Biochemist: A helix valine, with several nanobody side chains gathered around it, marks this site on CheD, a probable bacterial chemoreceptor glutamine deamidase.

The target is: MEYEKKYIHSSQLFVAVRPSVIQTVLGSCVAVCLYDSKMQISGMNHYLLPLWNNDGLASPKYGNIAISKLIEAMEAVGCQRRDMVAKLFGGASPNNFNAQNGMLVGEKNIQIAHHILSEQRIKIVASDLGGTRGRKISLESNSGRVMLKYVQKTEF

The starting nanobody is: QVQLVESGGGLVQAGGSLRLSCGASGTISSFYLVGWYRQASGKQRELVASILSTGRLFYADSVKGRFTISRDNAKNTVYLQMNSLKPEDTAVYYCKAVQISITGPKTYWGQGTQVTVSS

In silico complex, binder last:
Amino acid sequence: MEYEKKYIHSSQLFVAVRPSVIQTVLGSCVAVCLYDSKMQISGMNHYLLPLWNNDGLASPKYGNIAISKLIEAMEAVGCQRRDMVAKLFGGASPNNFNAQNGMLVGEKNIQIAHHILSEQRIKIVASDLGGTRGRKISLESNSGRVMLKYVQKTEF
Amino acid sequence: QVQLVESGGGLVQAGGSLRLSCGASGTISSFYLVGWYRQASGKQRELVASILSTGRLFYADSVKGRFTISRDNAKNTVYLQMNSLKPEDTAVYYCKAVQISITGPKTYWGQGTQVTVSS
Repeated sequence: MEYEKKYIHSSQLFVAVRPSVIQTVLGSCVAVCLYDSKMQISGMNHYLLPLWNNDGLASPKYGNIAISKLIEAMEAVGCQRRDMVAKLFGGASPNNFNAQNGMLVGEKNIQIAHHILSEQRIKIVASDLGGTRGRKISLESNSGRVMLKYVQKTEF
Repeated sequence: QVQLVESGGGLVQAGGSLRLSCGASGTISSFYLVGWYRQASGKQRELVASILSTGRLFYADSVKGRFTISRDNAKNTVYLQMNSLKPEDTAVYYCKAVQISITGPKTYWGQGTQVTVSS
């Protein structure tokens, strides 16, 4: 079986109806990986900022928008929330020099993922979040398997 | 801007057949999903049949063995062959198409065509 390779950038999402390996690189950004085991369909997003609050156009760069749009996209091709699970990656704080100014962007991105997925009743079954290291992830769409490698700061 | 136009509805006796067509203004093979939904009076719109861009098919249990969805990419048309029609198949039938861009899904609906099955 030949898998298509698909790389997504920040502010993008992709749903693989054909067998695919979906890849992205994460610093303080978070990727939500959804897998519907009955359909054997996966989707991935990559968002930069935790919350859109009507500041300009609604965009998938914001976590609350990106996660909702990913769920909608999965459902639009026949996936069901009861059959979906989530895996979460990213949210690093490579430069936490000024943590005294409040919560870091990586931490906020992690929080919004937990909030939205809980609200949408989608179970998180695995995660690798926070810390100072960047991540490269590869999601195999027909199994929901995610492979992870840590990357140097210069790569993200 | 995608337009979907249904045709082929009408009045038919129970046990009869109809073929619905949905013509699309865009390339039908480029959609992630195309399909048929129906809405009976006073009820919610429900899936009848759909086909993914891979050719993978889905049918509601109530129509399995009686209805067949197909597409003709050259004609940009999706079909629903409805056989052994029953009065409970009476509804407005809507064509659906789904695109998924890097920013999210976009769903298109036709205006619907009435199917009435008399006893």

How do they meet?

Structural biologist: Every structure and binding outcome here is computed rather than measured. Numbering runs sequentially along each chain, and that valine is CheD's Val77, touched by the binder's Tyr32 and Leu33 in CDR1 and Leu52 in CDR2. CDR3 spans the same helix and a neighbouring strand.

Biochemist: If a binder variant with Val98→Thr and Ile100→Pro were built, would it beat the starting design?

Structural biologist: Probably not; it would fall far short. In CDR3, Val98 rests on CheD's Ala76, and Ile100 on its Val15 and Ala73. The variant has no reliable placement. Threonine adds polarity and proline restricts the backbone, so either could upset this nonpolar fit.

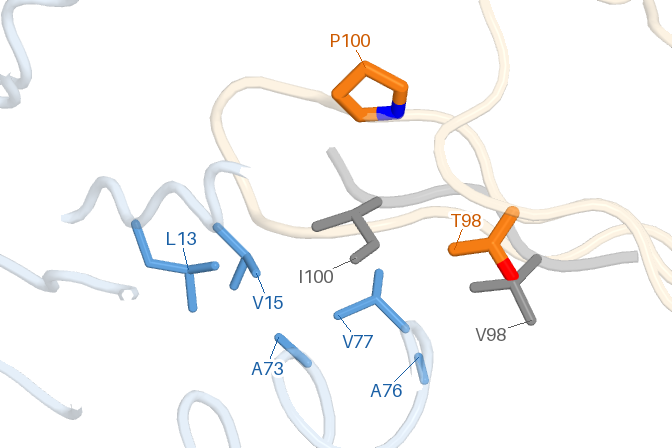
Val98→Thr and Ile100→Pro, with old side chains gray, new ones orange, and target residues including Val15, Ala73 and Ala76 blue. In every panel, a dashed line is a polar contact in that particular model; the text counts only contacts that most of the models share.

Biochemist: Are Ile100→Leu and Ile102→Leu expected to strengthen binding?

Structural biologist: No, predicted binding gets much weaker. Ile100 normally meets CheD's Val15 and Ala73, while Ile102 touches its Gln12 and pairs backbones with its Leu13. With both leucines, the docking is uncertain. Hydrophobicity hardly changes, which suggests that shape matters.

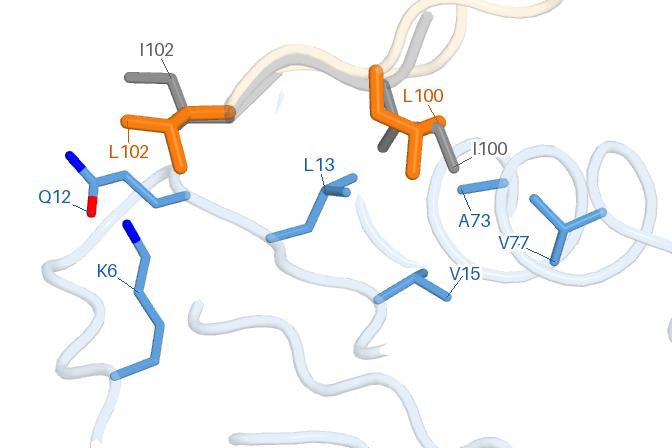
Ile100→Leu and Ile102→Leu with target Gln12, Leu13, Val15 and Ala73.

Biochemist: In the model, do Phe58→Asn and Ile102→Leu tighten or loosen the complex?

Structural biologist: They tighten it, and this becomes the running best. In CDR2, Asn58 gives up phenylalanine's contact with CheD's Met39, while Leu102 keeps isoleucine's contacts. That doesn't explain the gain, but leucine is evidently tolerated at 102, making Leu100 the likelier culprit in the previous variant.

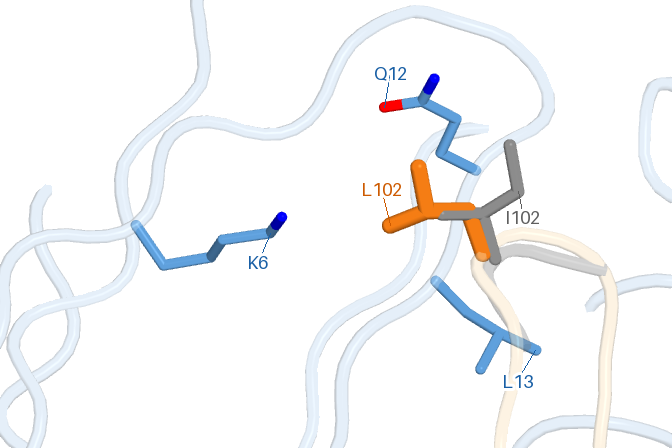
Ile102→Leu with target Lys6, Gln12 and Leu13.

Biochemist: Do Leu52→Gln and Leu102→Gln bring stronger computed binding than the running best?

Structural biologist: No, predicted binding weakens sharply. The leucines lie against CheD's Val77 and Gln12, respectively, and no convincing arrangement emerges without them. Polar amides are probably poor replacements for that packing.

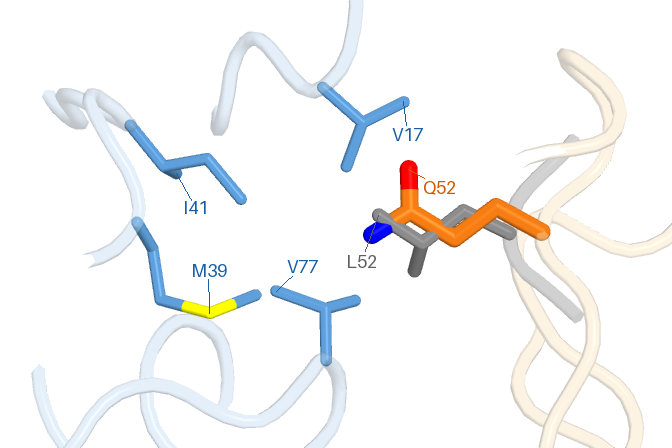
Leu52→Gln, overlaid on the earlier pose, with target Val17, Met39, Ile41 and Val77.

Biochemist: Would a variant with Ser101→Lys and Leu102→Lys outdo the running best?

Structural biologist: Probably not; it would trail badly. Ser101 grazes CheD's Leu13, whose backbone hydrogen-bonds to the binder's Leu102. The variant cannot be placed with confidence, perhaps because two long, positive side chains suit this strand edge poorly.

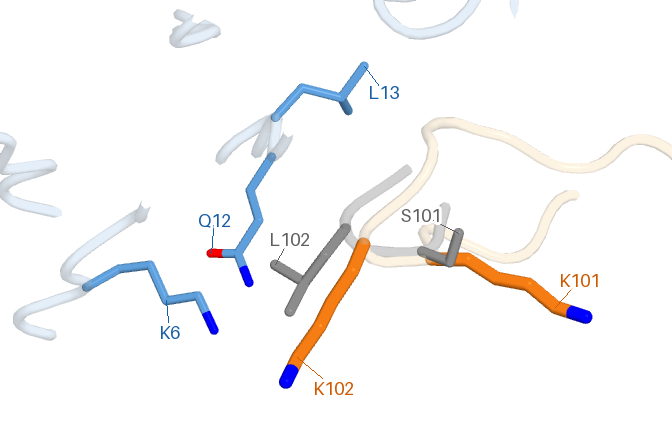
Ser101→Lys and Leu102→Lys, overlaid on the earlier pose, with target Lys6, Gln12 and Leu13.

Biochemist: Is modelled binding strengthened by Leu33→Phe and Thr103→Leu?

Structural biologist: No, it is predicted to be much weaker. Leu33 sits on CheD's Val77 and Thr103 on its Pro60, but their replacements have no dependable position. A ring might crowd the valine, though neither substitution is tested alone.

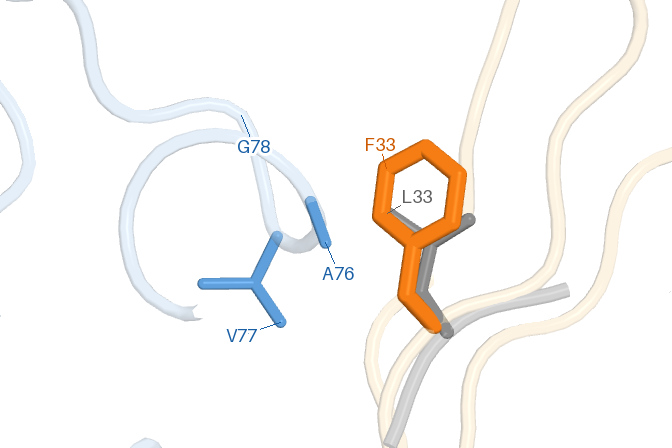
Leu33→Phe with target Ala76, Val77 and Gly78.

Biochemist: Do Thr54→Ser and Pro105→Ser tighten or loosen the modelled complex?

Structural biologist: They tighten it, and both join the running best. In CDR2, Ser54 keeps threonine's contact with CheD's Arg18 and adds a hydrogen bond to its Val17 backbone. In CDR3, Pro105 touches target Lys69, Glu72 and Ala73, whereas Ser105 retains only Ala73. The new bond or a freer loop may outweigh the lost packing.

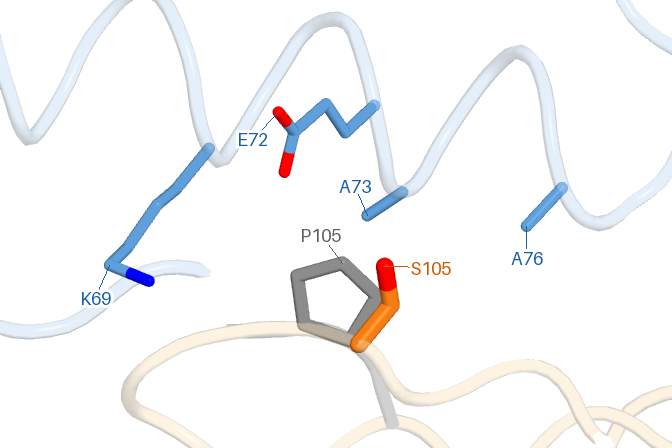
Pro105→Ser with target Lys69, Glu72, Ala73 and Ala76.

Biochemist: Is stronger binding expected from Val34→Leu and Thr103→Leu?

Structural biologist: No, predicted binding weakens. Neither residue at CDR1 position 34 makes lasting contact with CheD, and Leu103 meets its Pro60 as threonine does. The contacts leave this loss unexplained.

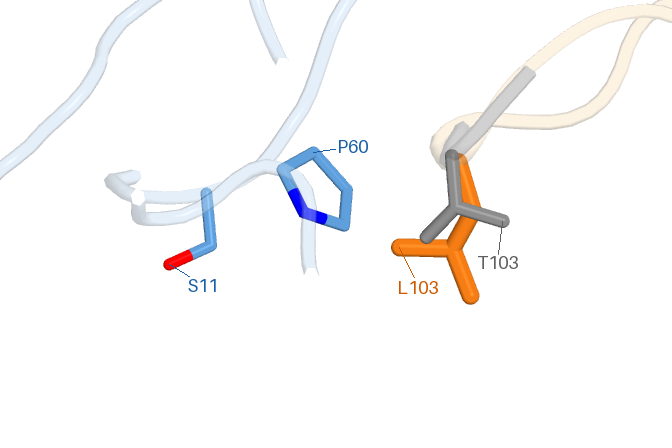
Thr103→Leu with target Ser11 and Pro60.

Biochemist: Suppose Lys96→Phe and Thr107→Met were built in. Would that beat the running best?

Structural biologist: Probably not; it would fall short. At the base of CDR3, Lys96 hydrogen-bonds to the backbone of CheD's Ala76, which Thr107 brushes. The variant docks differently, with Phe96 skimming target Gln111 and Met107 against target His114, His115 and Ser118. Phenylalanine cannot supply lysine's bond, which may contribute to the move.

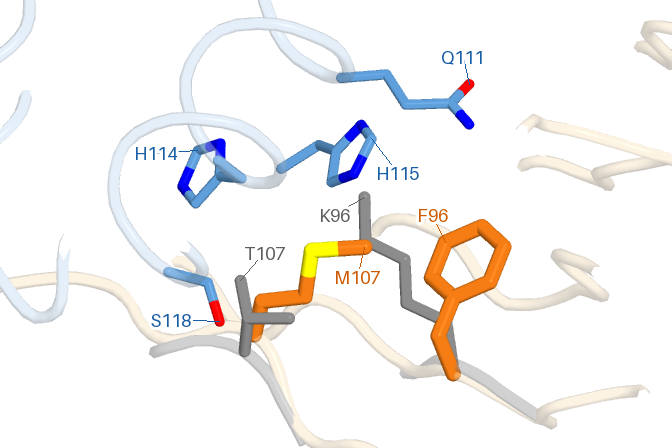
Lys96→Phe and Thr107→Met, with the old binder overlaid on the new pose, near target Gln111, His114, His115 and Ser118.

Biochemist: Do Lys96→Ile and Ser101→Leu strengthen the modelled hold on CheD?

Structural biologist: No, the predicted hold is far weaker. Isoleucine cannot make lysine's bond to target Ala76, leucine adds bulk where serine skims target Leu13, and the docking is unresolved. Both replacements of Lys96 accompany losses, suggesting that its bond matters without isolating it.

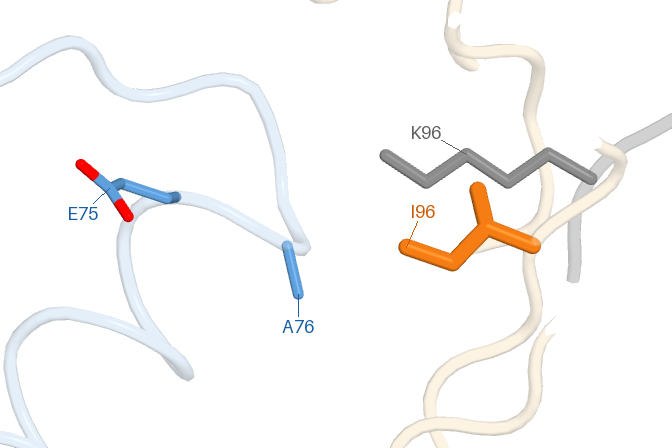
Lys96→Ile with target Glu75 and Ala76.

Biochemist: Is the computed complex tighter or looser with Leu33→Glu and Ser53→Arg?

Structural biologist: Much looser. Leu33 normally covers CheD's Val77, and the Ser53 backbone bonds to its Arg18. Now the binder sits differently, with Glu33 disengaged and Arg53 forming a salt bridge to target Glu119. A charge beside the valine plausibly disfavors the original arrangement.

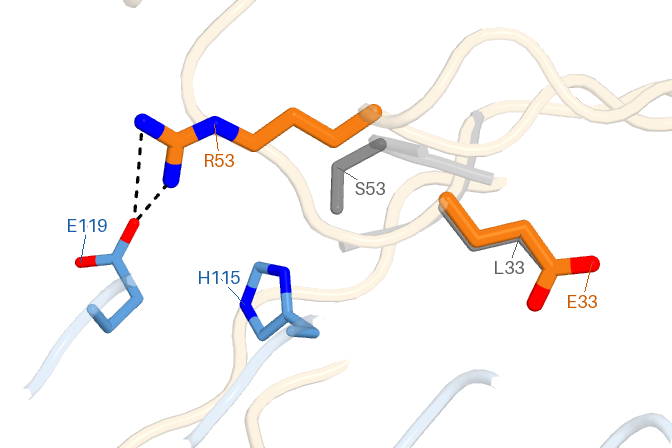
Leu33→Glu and Ser53→Arg, with the old binder overlaid on the new pose, near target His115 and Glu119.

Biochemist: Do Ser54→Gln and Thr103→Asp give stronger computed binding than the running best?

Structural biologist: No, predicted binding drops steeply. Gln54 keeps serine's contacts, while Asp103 trades CheD's Pro60 for a bond from its own backbone to target Lys69. Elsewhere, the binder's Tyr32 leaves target Val77 and Ser53 loses its bond to target Arg18, so the cost may be spread across the interface.

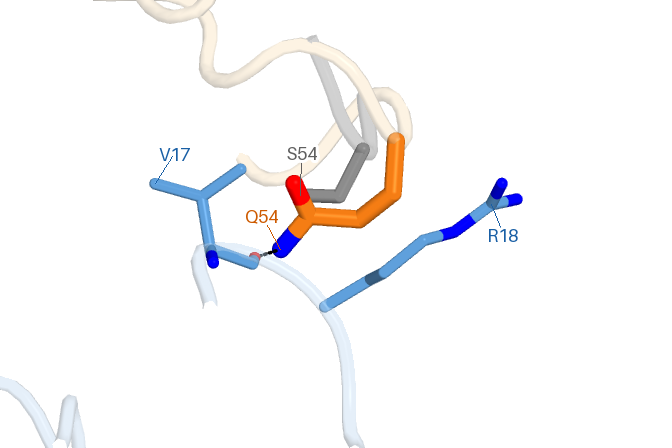
Ser54→Gln with target Val17 and Arg18.

Biochemist: Would a Thr103→Ile and Ser105→Arg variant be expected to beat the running best?

Structural biologist: No, it is predicted to fall far behind. Thr103 meets CheD's Pro60 and Ser105 its Ala73, but the variant finds no trustworthy placement. Arginine may be too large to sit so near the helix.

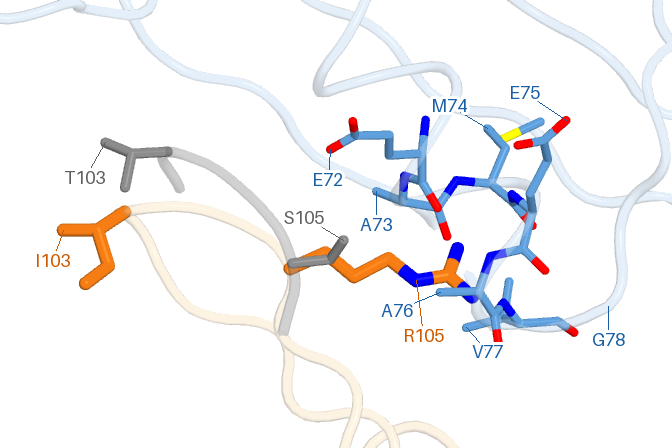
Thr103→Ile and Ser105→Arg, overlaid on the earlier pose, with target Glu72 through Gly78.

Biochemist: Do Arg56→Tyr and Thr103→Trp strengthen predicted binding?

Structural biologist: No, it is expected to weaken. In CDR2, Arg56 lies against CheD's Met39 and hydrogen-bonds to that residue's backbone; tyrosine does neither. Trp103 exchanges packing on target Pro60 for glancing touches there and nearby. Either loss could be responsible.

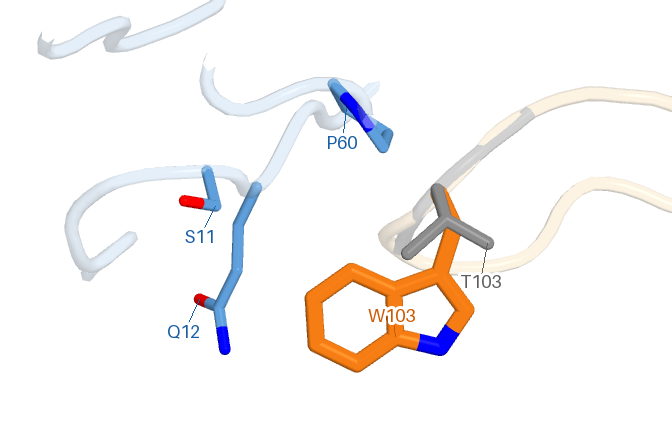
Thr103→Trp with target Ser11, Gln12 and Pro60.

Biochemist: In the model, do Ser53→Glu and Thr103→Met tighten or loosen the complex?

Structural biologist: They loosen it. Glu53 keeps the backbone bond to CheD's Arg18 and adds a salt bridge, while Met103 leaves target Pro60 and merely brushes target Ser11, Leu13 and Lys69. Pairing charges costs them hydration, so the bridge may not repay the lost packing.

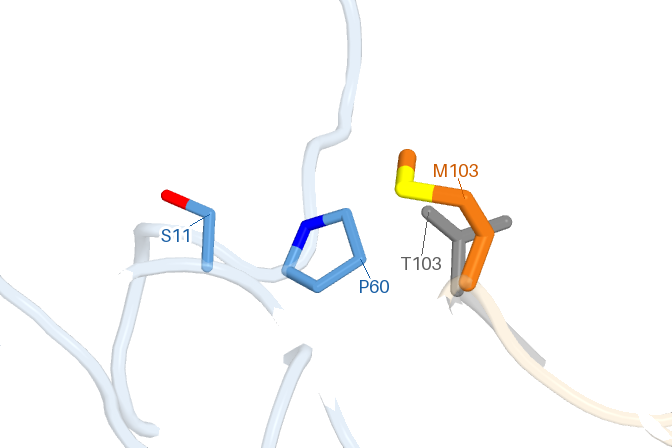
Thr103→Met with target Ser11 and Pro60.

Biochemist: Are Ser53→Leu and Gly104→Leu expected to bring about stronger binding?

Structural biologist: No, predicted binding weakens greatly. Leu53 touches CheD's Val17 but loses the bond to its Arg18. Gly104 lightly contacts target Leu13 and Lys69, whereas Leu104 has no consistent partner. CDR3 may need glycine's flexibility there.

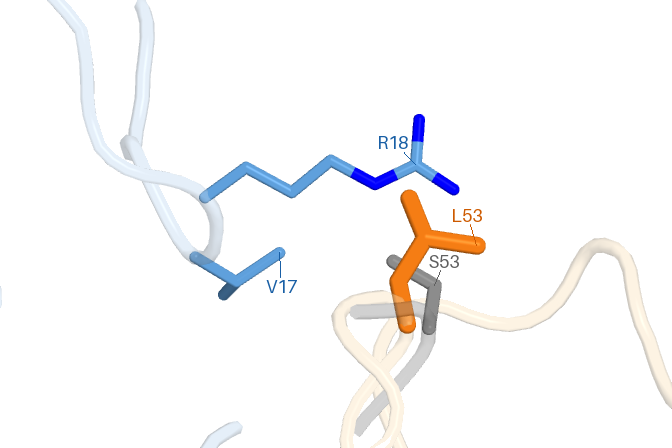
Ser53→Leu with target Val17 and Arg18.

Biochemist: If built, would a Leu33→Met and Ser105→Asn variant beat the running best?

Structural biologist: Probably not; it would lose by a wide margin. Met33 still touches CheD's Val77, and Asn105 adds target Ala76 to serine's Ala73 contact. However, the binder's Tyr32 loses that valine, hinting that the replacements disturb neighbouring packing.

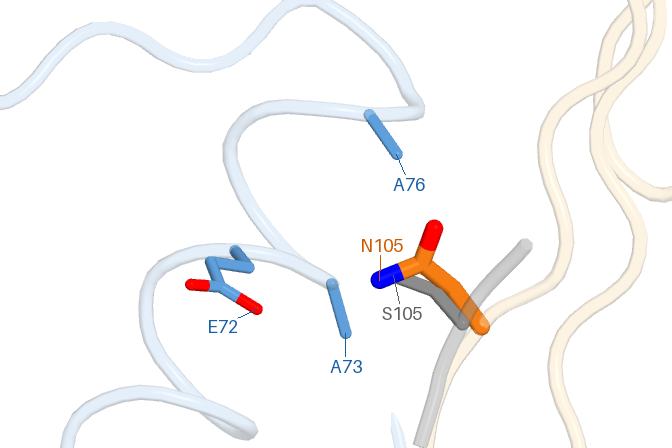
Ser105→Asn with target Glu72, Ala73 and Ala76.

Biochemist: Which design comes out best overall?

Structural biologist: The one carrying Thr54→Ser, Phe58→Asn, Ile102→Leu and Pro105→Ser. Its interface is confidently modelled, and its predicted binding is stronger than that of the start.

Its sequence is: QVQLVESGGGLVQAGGSLRLSCGASGTISSFYLVGWYRQASGKQRELVASILSSGRLNYADSVKGRFTISRDNAKNTVYLQMNSLKPEDTAVYYCKAVQISLTGSKTYWGQGTQVTVSS

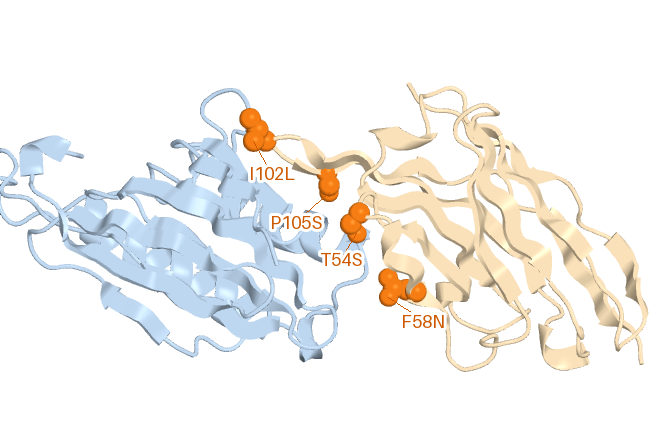
The whole final complex, with CheD pale blue, the binder pale orange, and side chains that differ from the start as orange spheres.

Biochemist: So what does CheD want from a binder?

Structural biologist: The predictions favor closely fitted hydrophobic side chains: Tyr32 and Leu33 on CheD's Val77, Val98 on its Ala76, Ile100 on its Val15 and Ala73, and Leu102 on its Gln12, pairing backbones with its Leu13. Around these, they favor hydrogen bonds from the binder's Ser54, Arg56 and Lys96 to the target backbone at Val17, Met39 and Ala76, respectively. Small residues suit the remaining spots: Ser53 by CheD's Arg18, Thr103 on its Pro60, then Gly104, and Ser105 on its Ala73.

Because the substitutions come in pairs, individual preferences remain inferences. Still, the predictions argue against putting polar or charged groups in the hydrophobic positions, reshaping Ile100, giving up Arg56 or Lys96, or adding bulk at binder positions 53, 54 and 103 to 105.